# Reshaping a helical minibinder against a Gordonia soli DUF222 protein

The starting design is a 65-residue minibinder whose three helices lie against a DUF222 domain-containing protein from Gordonia soli.

Target sequence: MIMAFDKPPPTPSSLVLDAPPAAAHSDSVDELVAAYGELDAVLDRIAQLSADRCTDAEVVALAKANEVAGRRIASLGLRRLMDVADRDAWRLTGAATMRMFVANHLGVPDVKRRLDHAAALSETYTITGHKQPPELSATADALAEGAIAPEHVSVILDFTDRIPTHVEVDD

Starting binder: MSDEDVEIIYNILIEIIKKNGIPMDPEIIKRINNLFEVLKDMDIESALKILEELDRPLEKKNKKK

A model of the two together, with the target as the first chain:
Amino acid sequence: MIMAFDKPPPTPSSLVLDAPPAAAHSDSVDELVAAYGELDAVLDRIAQLSADRCTDAEVVALAKANEVAGRRIASLGLRRLMDVADRDAWRLTGAATMRMFVANHLGVPDVKRRLDHAAALSETYTITGHKQPPELSATADALAEGAIAPEHVSVILDFTDRIPTHVEVDD
Amino acid sequence: MSDEDVEIIYNILIEIIKKNGIPMDPEIIKRINNLFEVLKDMDIESALKILEELDRPLEKKNKKK
């Protein structure tokens, strides 16, 4: 049996726990956390619906829509990885490194590939706090809108990973 | 994407490889063809933006310090 990767119910996450100085957290949930709860609820609803009354054209359109949605989720997932990495939040899990967190706590099979995607497609910050655009901003936009899949991101990154044996050092 | 646009995309890919002094061996040809397959199915404006980002000057790792 393949175990599905489920998000927790839409209840507030334990990360909003009642820390002594943060009394207000008990009455509110961060908007992003709530949005992931709503996503989970929509996915549950889609899973309960049948295409039995759909036309062939509608079935084709749903397959395309599902592919696009998966690509857009993959884009958001890279942002969630950077959110964890940028603040070393993986330490809360007892993991020794970000790579171990991604491998063992998220269960990602190709950790290096996932982290390479996150690094290439995410904004970064200089030491002075200046925001820098992603290294591959057009690729990031394409994934975010579902125009390409994660496999296509890998193809683009493989193209950028040039290992020249003939590169001349001068003119 | 029109047949003309597809050929333009392919030619830009080839020029990027040539400009960077990368030998046209079978592995590089395979990478070009794989990338071409991704780009040809995209909106032309998006494909050109991706190519523009790939057509930046090579950061030479062997450059003398």

Residues numbered above 100 belong to the target, and the rest to the binder. Leu13 and Ile17 from helix 1, Leu35 from helix 2 and Leu54 from helix 3 converge on the target's Phe159. Val38 rests on His152 and Val155, Met42 on Ile148, and Ile50 on Ala138, Thr139 and Ile156. Glu53 hydrogen-bonds to the backbone of Ser137 and Ala138, and Arg31 to that of Asp158.

All structures and effects here come from computational prediction, not measurement. Each variant is compared with the template, meaning the best design so far.

## Asn34→Leu, Glu53→Met and Arg56→Tyr

Modeling suggests that these replacements cost the binder much of its affinity. Leu34 settles against Val155, but Met53 loses the hydrogen bonds to Ser137 and Ala138, Tyr56 finds no stable partner, and the pose moves. Methionine cannot offer the backbone a carboxylate, a plausible cause, although the replacements cannot be separated.

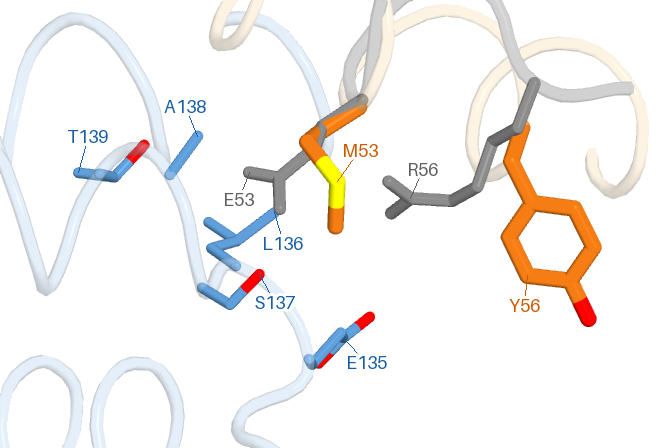
Glu53→Met and Arg56→Tyr near target residues Glu135 to Thr139, with old side chains gray, new ones orange and the target's residues blue. Throughout, dashed lines are the polar contacts of just the one model drawn; the discussion ignores those that don't recur across predictions.

## Met42→Gln

This variant is probably a far weaker binder than the template. Met42 lies in a loop against Ile148, and with glutamine there the binder has no reliable placement. The side chains are similar in length, so I suspect the polar amide suits this nonpolar spot poorly.

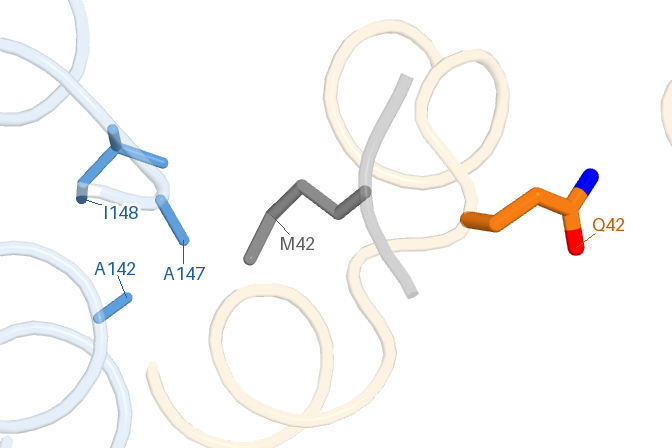
Met42→Gln near Ala142, Ala147 and Ile148, with the variant laid onto the earlier pose.

## Glu53→Lys, Leu54→Ile and Lys61→Asp

With these replacements, engagement will likely be severely impaired. No dependable pose emerges, so there are no new contacts to read. Leu54 sat on Phe159 and Lys61 only grazed Asp161. The likeliest culprit is Lys53, which cannot accept hydrogen bonds as glutamate does.

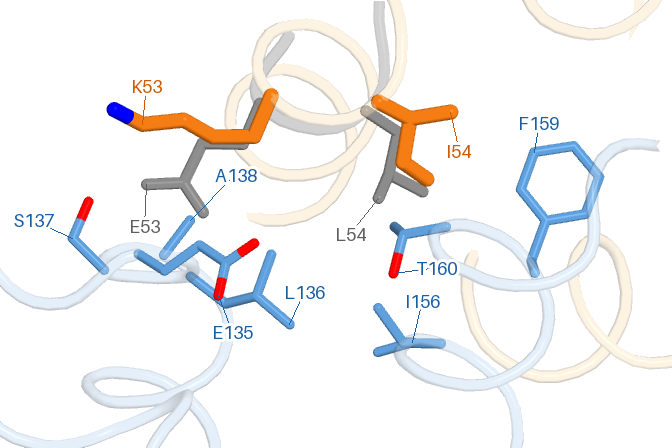
Glu53→Lys and Leu54→Ile near Glu135 to Ala138, Ile156, Phe159 and Thr160.

## Ile28→Met and Arg31→Lys

This pair is a predicted improvement for binding and becomes the template. Ile28 had no lasting contact, whereas the longer, flexible Met28 reaches Phe159 and Arg162. Lys31 keeps the backbone hydrogen bond to Asp158, adds a salt bridge to it and leans on Arg162. Elsewhere, Asn20 meets Pro164, Ile22 meets Ile163 and Asp25 pairs with Arg162. Either replacement could be responsible.

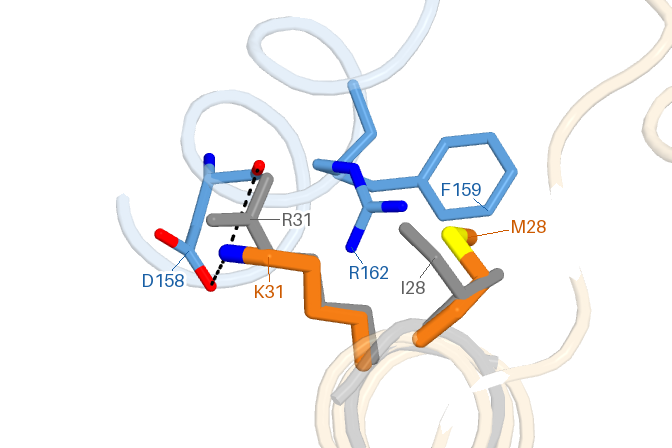
Ile28→Met and Arg31→Lys near Asp158, Phe159 and Arg162, with the old binder laid onto the new pose.

## Lys61→Gln

Put simply, the binder is expected to stick just as before. Lys61 only brushes Thr165 and Val167, so little seems lost when Gln61 makes no regular contact. The pose moves, and the template stays.

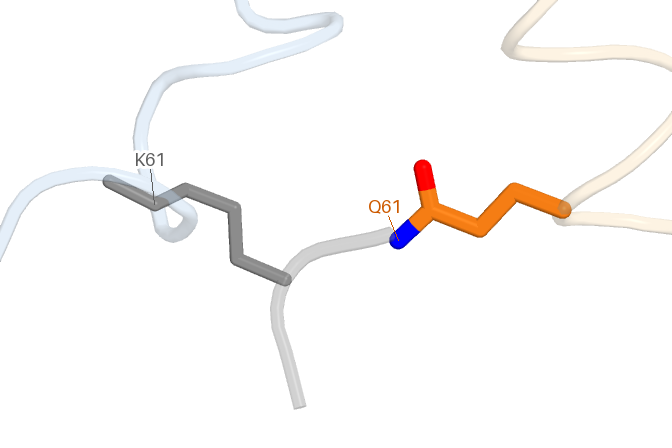
Lys61→Gln, with the old binder laid onto the new pose and no target residue close enough to draw.

## Glu53→Asn, Leu58→Met and Lys60→Tyr

In the model, the binder retains its affinity, and the template is unchanged. Asn53 gives up the backbone bond to Thr139 but keeps those to Ser137 and Ala138, suggesting that a neutral acceptor can serve here. In a shifted pose, Met58 trades packing on Thr165 for a glancing contact with Glu135, and Tyr60 loses lysine's faint contacts.

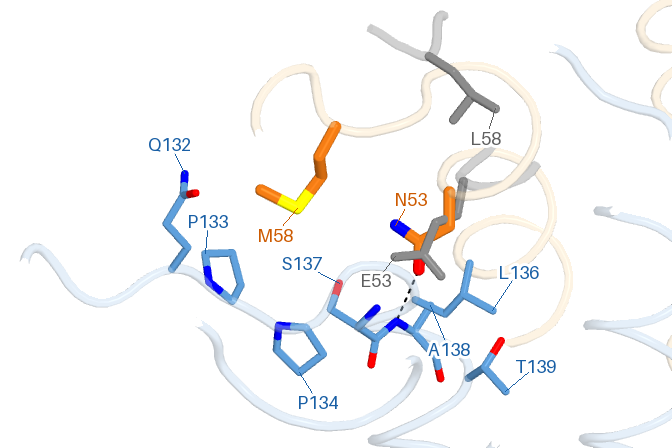
Glu53→Asn and Leu58→Met near Gln132 to Pro134 and Leu136 to Thr139.

## Met28→Phe, Glu53→Ile and Asn62→Met

This variant is probably much the weaker binder. Phe28 keeps methionine's partners and Met62 packs against Val169, but Ile53 touches only Leu136, with no hydrogen bonds. As the pose moves, Lys31 also loses its bond to the Asp158 backbone. Added packing around Phe159, from Ile22 and Ile32, apparently cannot compensate.

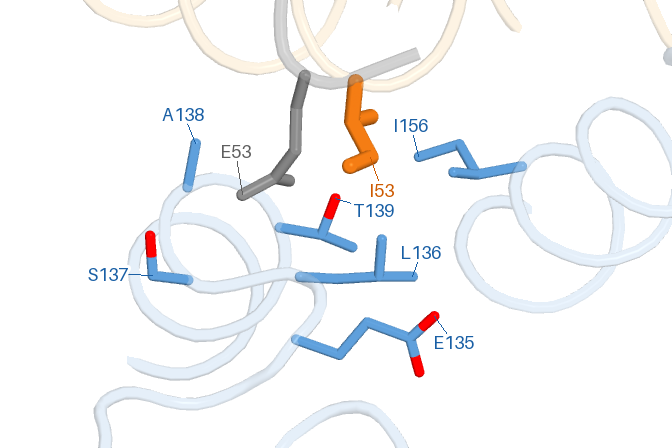
Glu53→Ile near Glu135 to Thr139 and Ile156.

## Met42→Leu

If the binder takes on leucine here, its engagement will likely be preserved. Leu42 keeps Ile148 and adds Ala147, consistent with a site that wants a nonpolar side chain. The extra contact brings no clear gain, so the template keeps methionine.

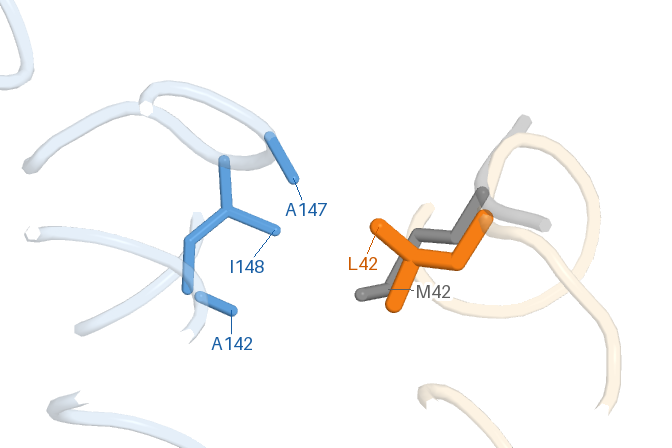
Met42→Leu near Ala142, Ala147 and Ile148.

## Leu54→Ser

This replacement is a predicted setback for binding. Ser54 still touches Phe159, but a small polar side chain presumably covers the ring less well than leucine. The pose moves, separating Leu58 from Thr165 and breaking Lys31's backbone bond to Asp158.

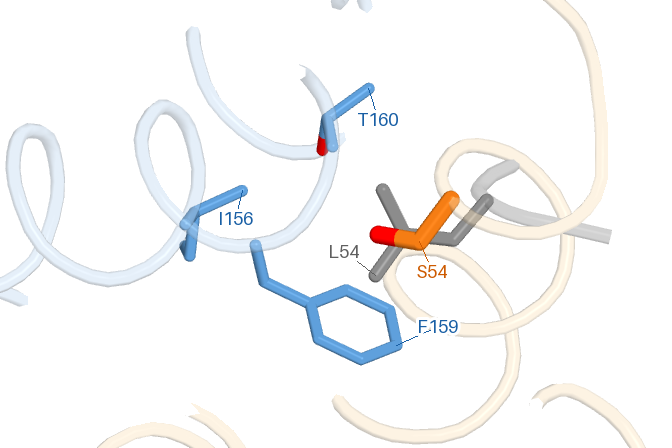
Leu54→Ser near Ile156, Phe159 and Thr160.

## Asn20→Ser, Leu54→Phe and Leu58→Trp

These replacements should make the binder stick less tightly. Phe54 spreads beyond Phe159 to Ile156, Thr160, Ile163 and Thr165, yet Ser20 lets go of Pro164 and Trp58 of Thr165. Met28 also leaves Phe159, and Lys31 loses its backbone bond. The larger ring may gain its contacts at its neighbors' expense, though it is not tested alone.

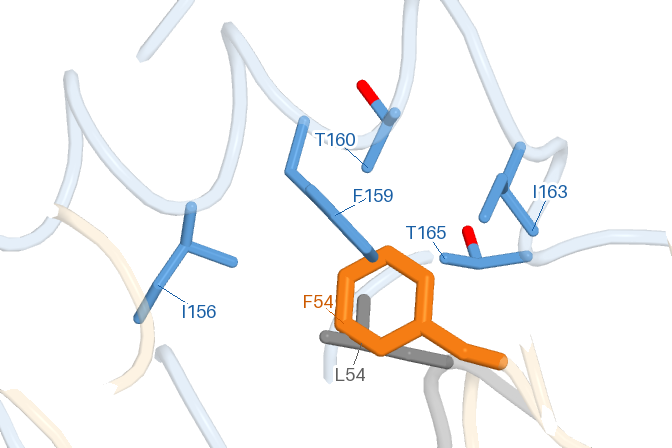
Leu54→Phe near Ile156, Phe159, Thr160, Ile163 and Thr165.

## Met42→Arg

Modeling suggests a large loss of affinity. As with glutamine, no convincing pose remains. Since leucine is tolerated, the simplest reading is that the surface at Ile148 disfavors polar and charged groups.

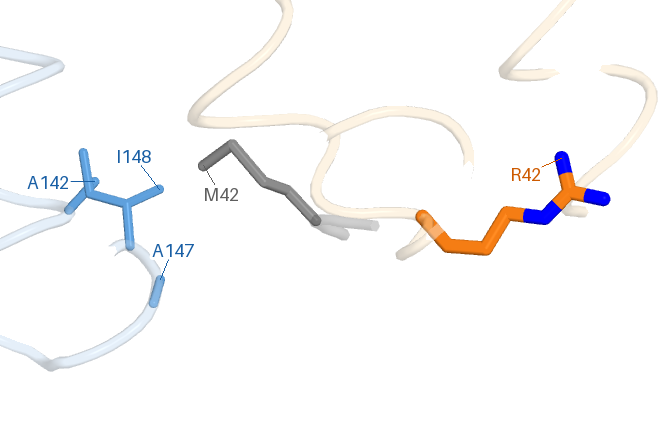
Met42→Arg near Ala142, Ala147 and Ile148, with the variant laid onto the earlier pose.

## Lys30→Arg, Met42→Leu and Pro57→Val

This variant is probably the stronger binder, and it becomes the template. Val57 reaches Thr160, which proline did not, and valine should fit helix 3 more easily. Leu42 again covers Ala147 and Ile148, while Arg30, like lysine, stays free. The shifted pose adds hydrogen bonds from Glu53 to Thr139 and from Lys61 to the Thr160 backbone, but drops Lys31's backbone bond and some packing by Asn20 and Ile22. Leu42 alone was neutral, so Val57 is an attractive but unproven explanation.

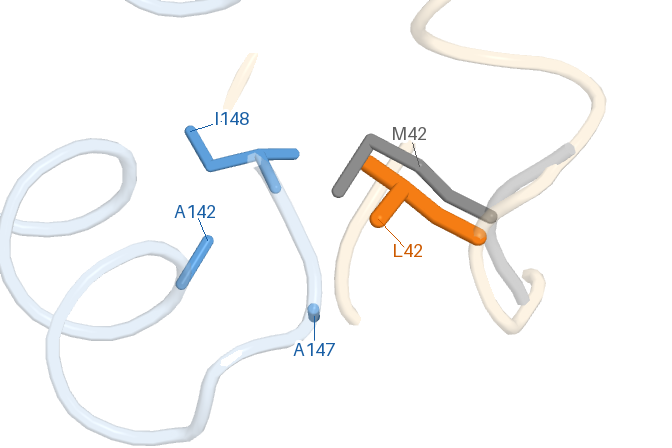
Met42→Leu near Ala142, Ala147 and Ile148.

## Val38→Pro, Asn62→Ser and Lys64→Arg

With these replacements, engagement will likely be badly impaired. Pro38 keeps His152 but loses Val155, and Ile50 comes away from Ile156. Positions 62 and 64 contribute little contact before or after, so I suspect the proline, which lacks a backbone NH and may distort helix 2.

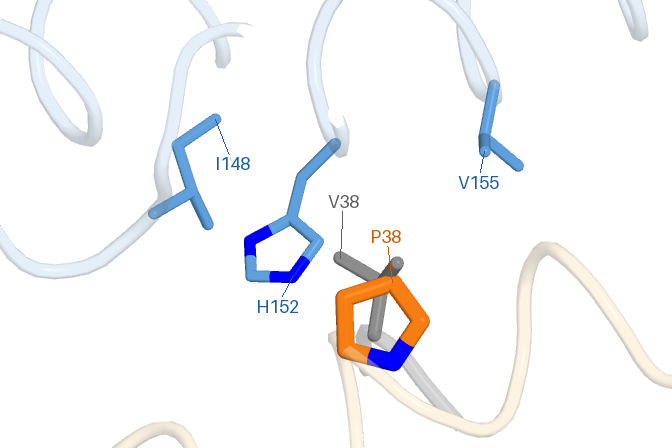
Val38→Pro near Ile148, His152 and Val155.

## Asp25→Glu

This is a neutral change for predicted binding and is not kept. In the present template, Asp25 no longer holds on to the target, and the longer glutamate finds no partner either.

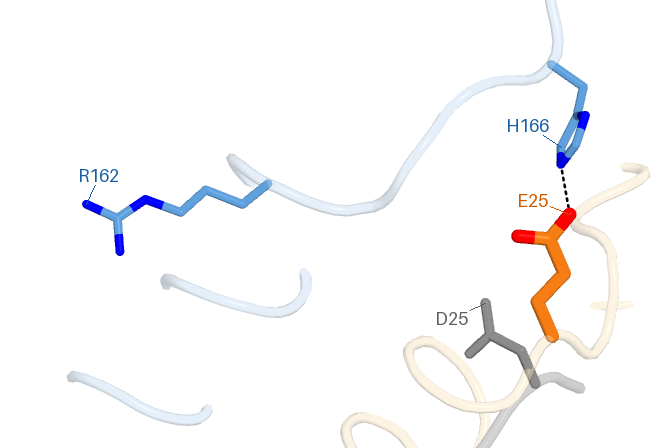
Asp25→Glu near Arg162 and His166.

## Ile22→Val, Lys61→Gln and Lys65→Gln

Together these are expected to make the binder stick more tightly, and all are carried forward. Val22 loses Ile163, Gln61 keeps lysine's bond to the Thr160 backbone, and position 65 stays free. Lys31 exchanges its salt bridge with Asp158 for a backbone hydrogen bond. These contacts do not readily explain the gain.

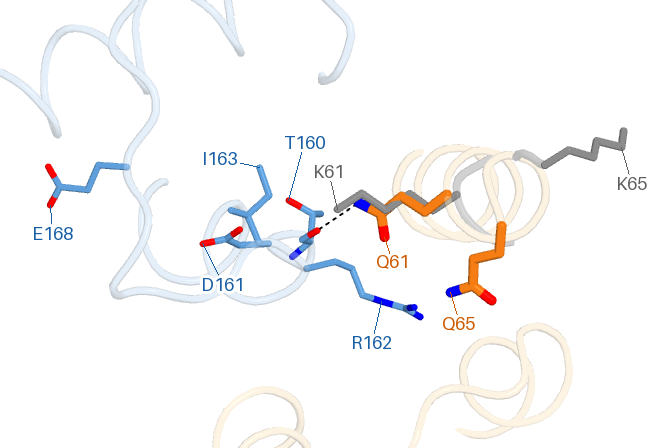
Lys61→Gln and Lys65→Gln near Thr160 to Ile163 and Glu168.

## Leu42→Val, Glu53→Arg and Gln61→Met

The modeled binder loses affinity. The shorter Val42 keeps Ile148 but not Ala147. Arg53, a hydrogen-bond donor, turns to the Glu135 backbone and abandons the bonds to Ser137, Ala138 and Thr139. Met61 swaps its bond to Thr160 for packing on Arg162. Each gives something up, and a new salt bridge from Lys60 to Glu135 seems insufficient in return.

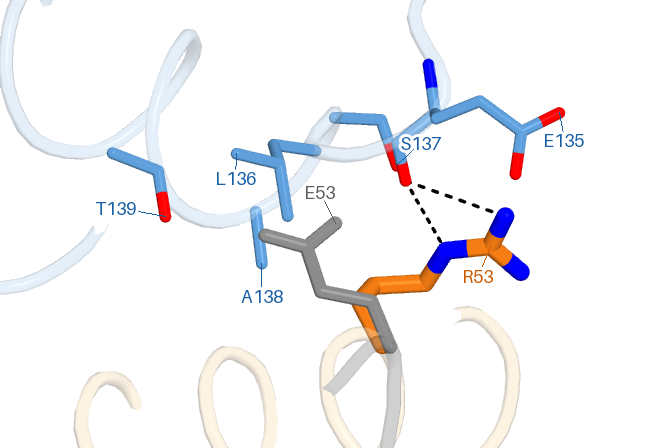
Glu53→Arg near Glu135 to Thr139.

## Lys31→Asp and Glu53→Ser

This variant is probably far weaker than the template. Asp31 forms a salt bridge with Arg162 but forfeits lysine's backbone bonds to Asp158 and Asp161 and its packing on Asp158 and Phe159. Ser53, seemingly too short, loses glutamate's hydrogen bonds and only skims the surface. Both polar anchors go together, so the blame cannot be divided.

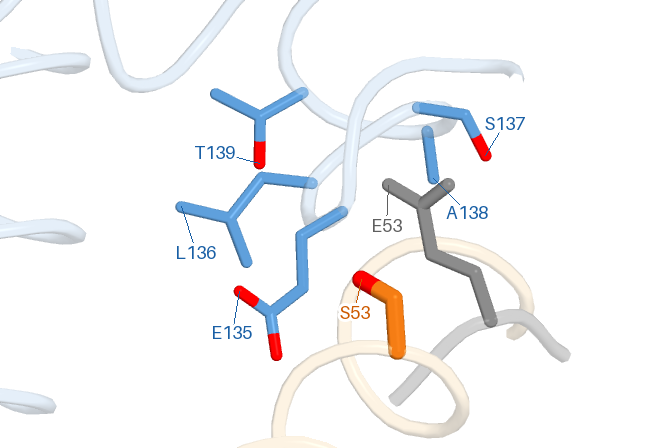
Glu53→Ser near Glu135 to Thr139.

## Lys49→Arg, Glu53→Asp and Leu54→Ile

Here engagement will likely be preserved, and the template stands. Asp53 loses Thr139 but, like asparagine, holds the Ser137 and Ala138 backbone. Ile54 adds Ile156 and Thr160 to Phe159, and Arg49 goes from grazing Ala138 to a salt bridge with Asp141. Tolerance of Ile54 here strengthens the suspicion that Lys53 caused the earlier collapse.

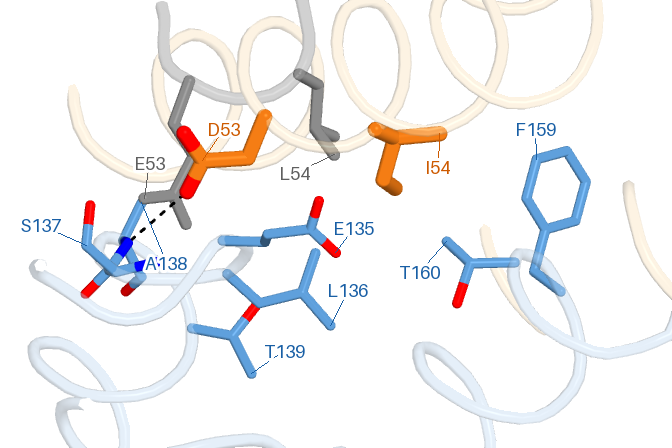
Glu53→Asp and Leu54→Ile near Glu135 to Thr139, Phe159 and Thr160.

## Ile17→Pro

This replacement is a predicted improvement and becomes the template. Pro17 stays against Phe159, Ile16 now joins it, and Leu35 and Leu54 both gain Ile156. Proline often disrupts helices, but here it may adjust helix 1 so that the nonpolar cluster fits more closely.

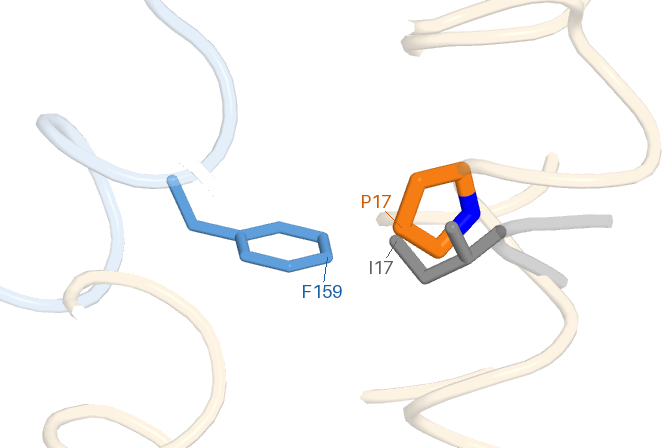
Ile17→Pro beside Phe159, with the old binder laid onto the new pose.

## The final design and what the target wants

The Ile17→Pro variant is the best design overall, with a confidently modeled interface and far better predicted binding than the start. It also carries Ile22→Val, Ile28→Met, Lys30→Arg, Arg31→Lys, Met42→Leu, Pro57→Val, Lys61→Gln and Lys65→Gln.

Final binder: MSDEDVEIIYNILIEIPKKNGVPMDPEMIRKINNLFEVLKDLDIESALKILEELDRVLEKQNKKQ

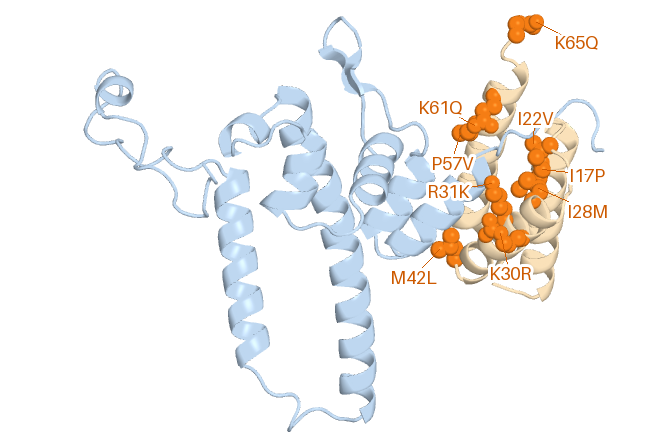
The final complex, with the target pale blue, the binder pale orange and side chains that differ from the start as orange spheres.

The predictions favor a nonpolar enclosure for the target's Phe159, built from Leu13, Ile16, Pro17, Met28, Leu35, Leu54 and Leu58. Position 54 does best with a medium aliphatic side chain. Beside this cluster, Val38 covers His152 and Val155, Ile50 covers Ala138 and Ile156, and Val57 meets Thr160. Position 42 wants leucine or methionine against Ile148.

They also favor a hydrogen-bond acceptor at position 53 that reaches the Ser137 and Ala138 backbone: glutamate, with aspartate and asparagine tolerated in the combinations tried. Around the edge, the best design places Arg30 and Lys31 at Asp158, Lys60 at Glu135 and Gln61 at the Thr160 backbone.

The clearest things to avoid are glutamine or arginine at 42 and serine at 54. Variants with nonpolar, basic or very short side chains at 53, proline at 38 or aspartate at 31 also fare poorly in the models, though always alongside other replacements.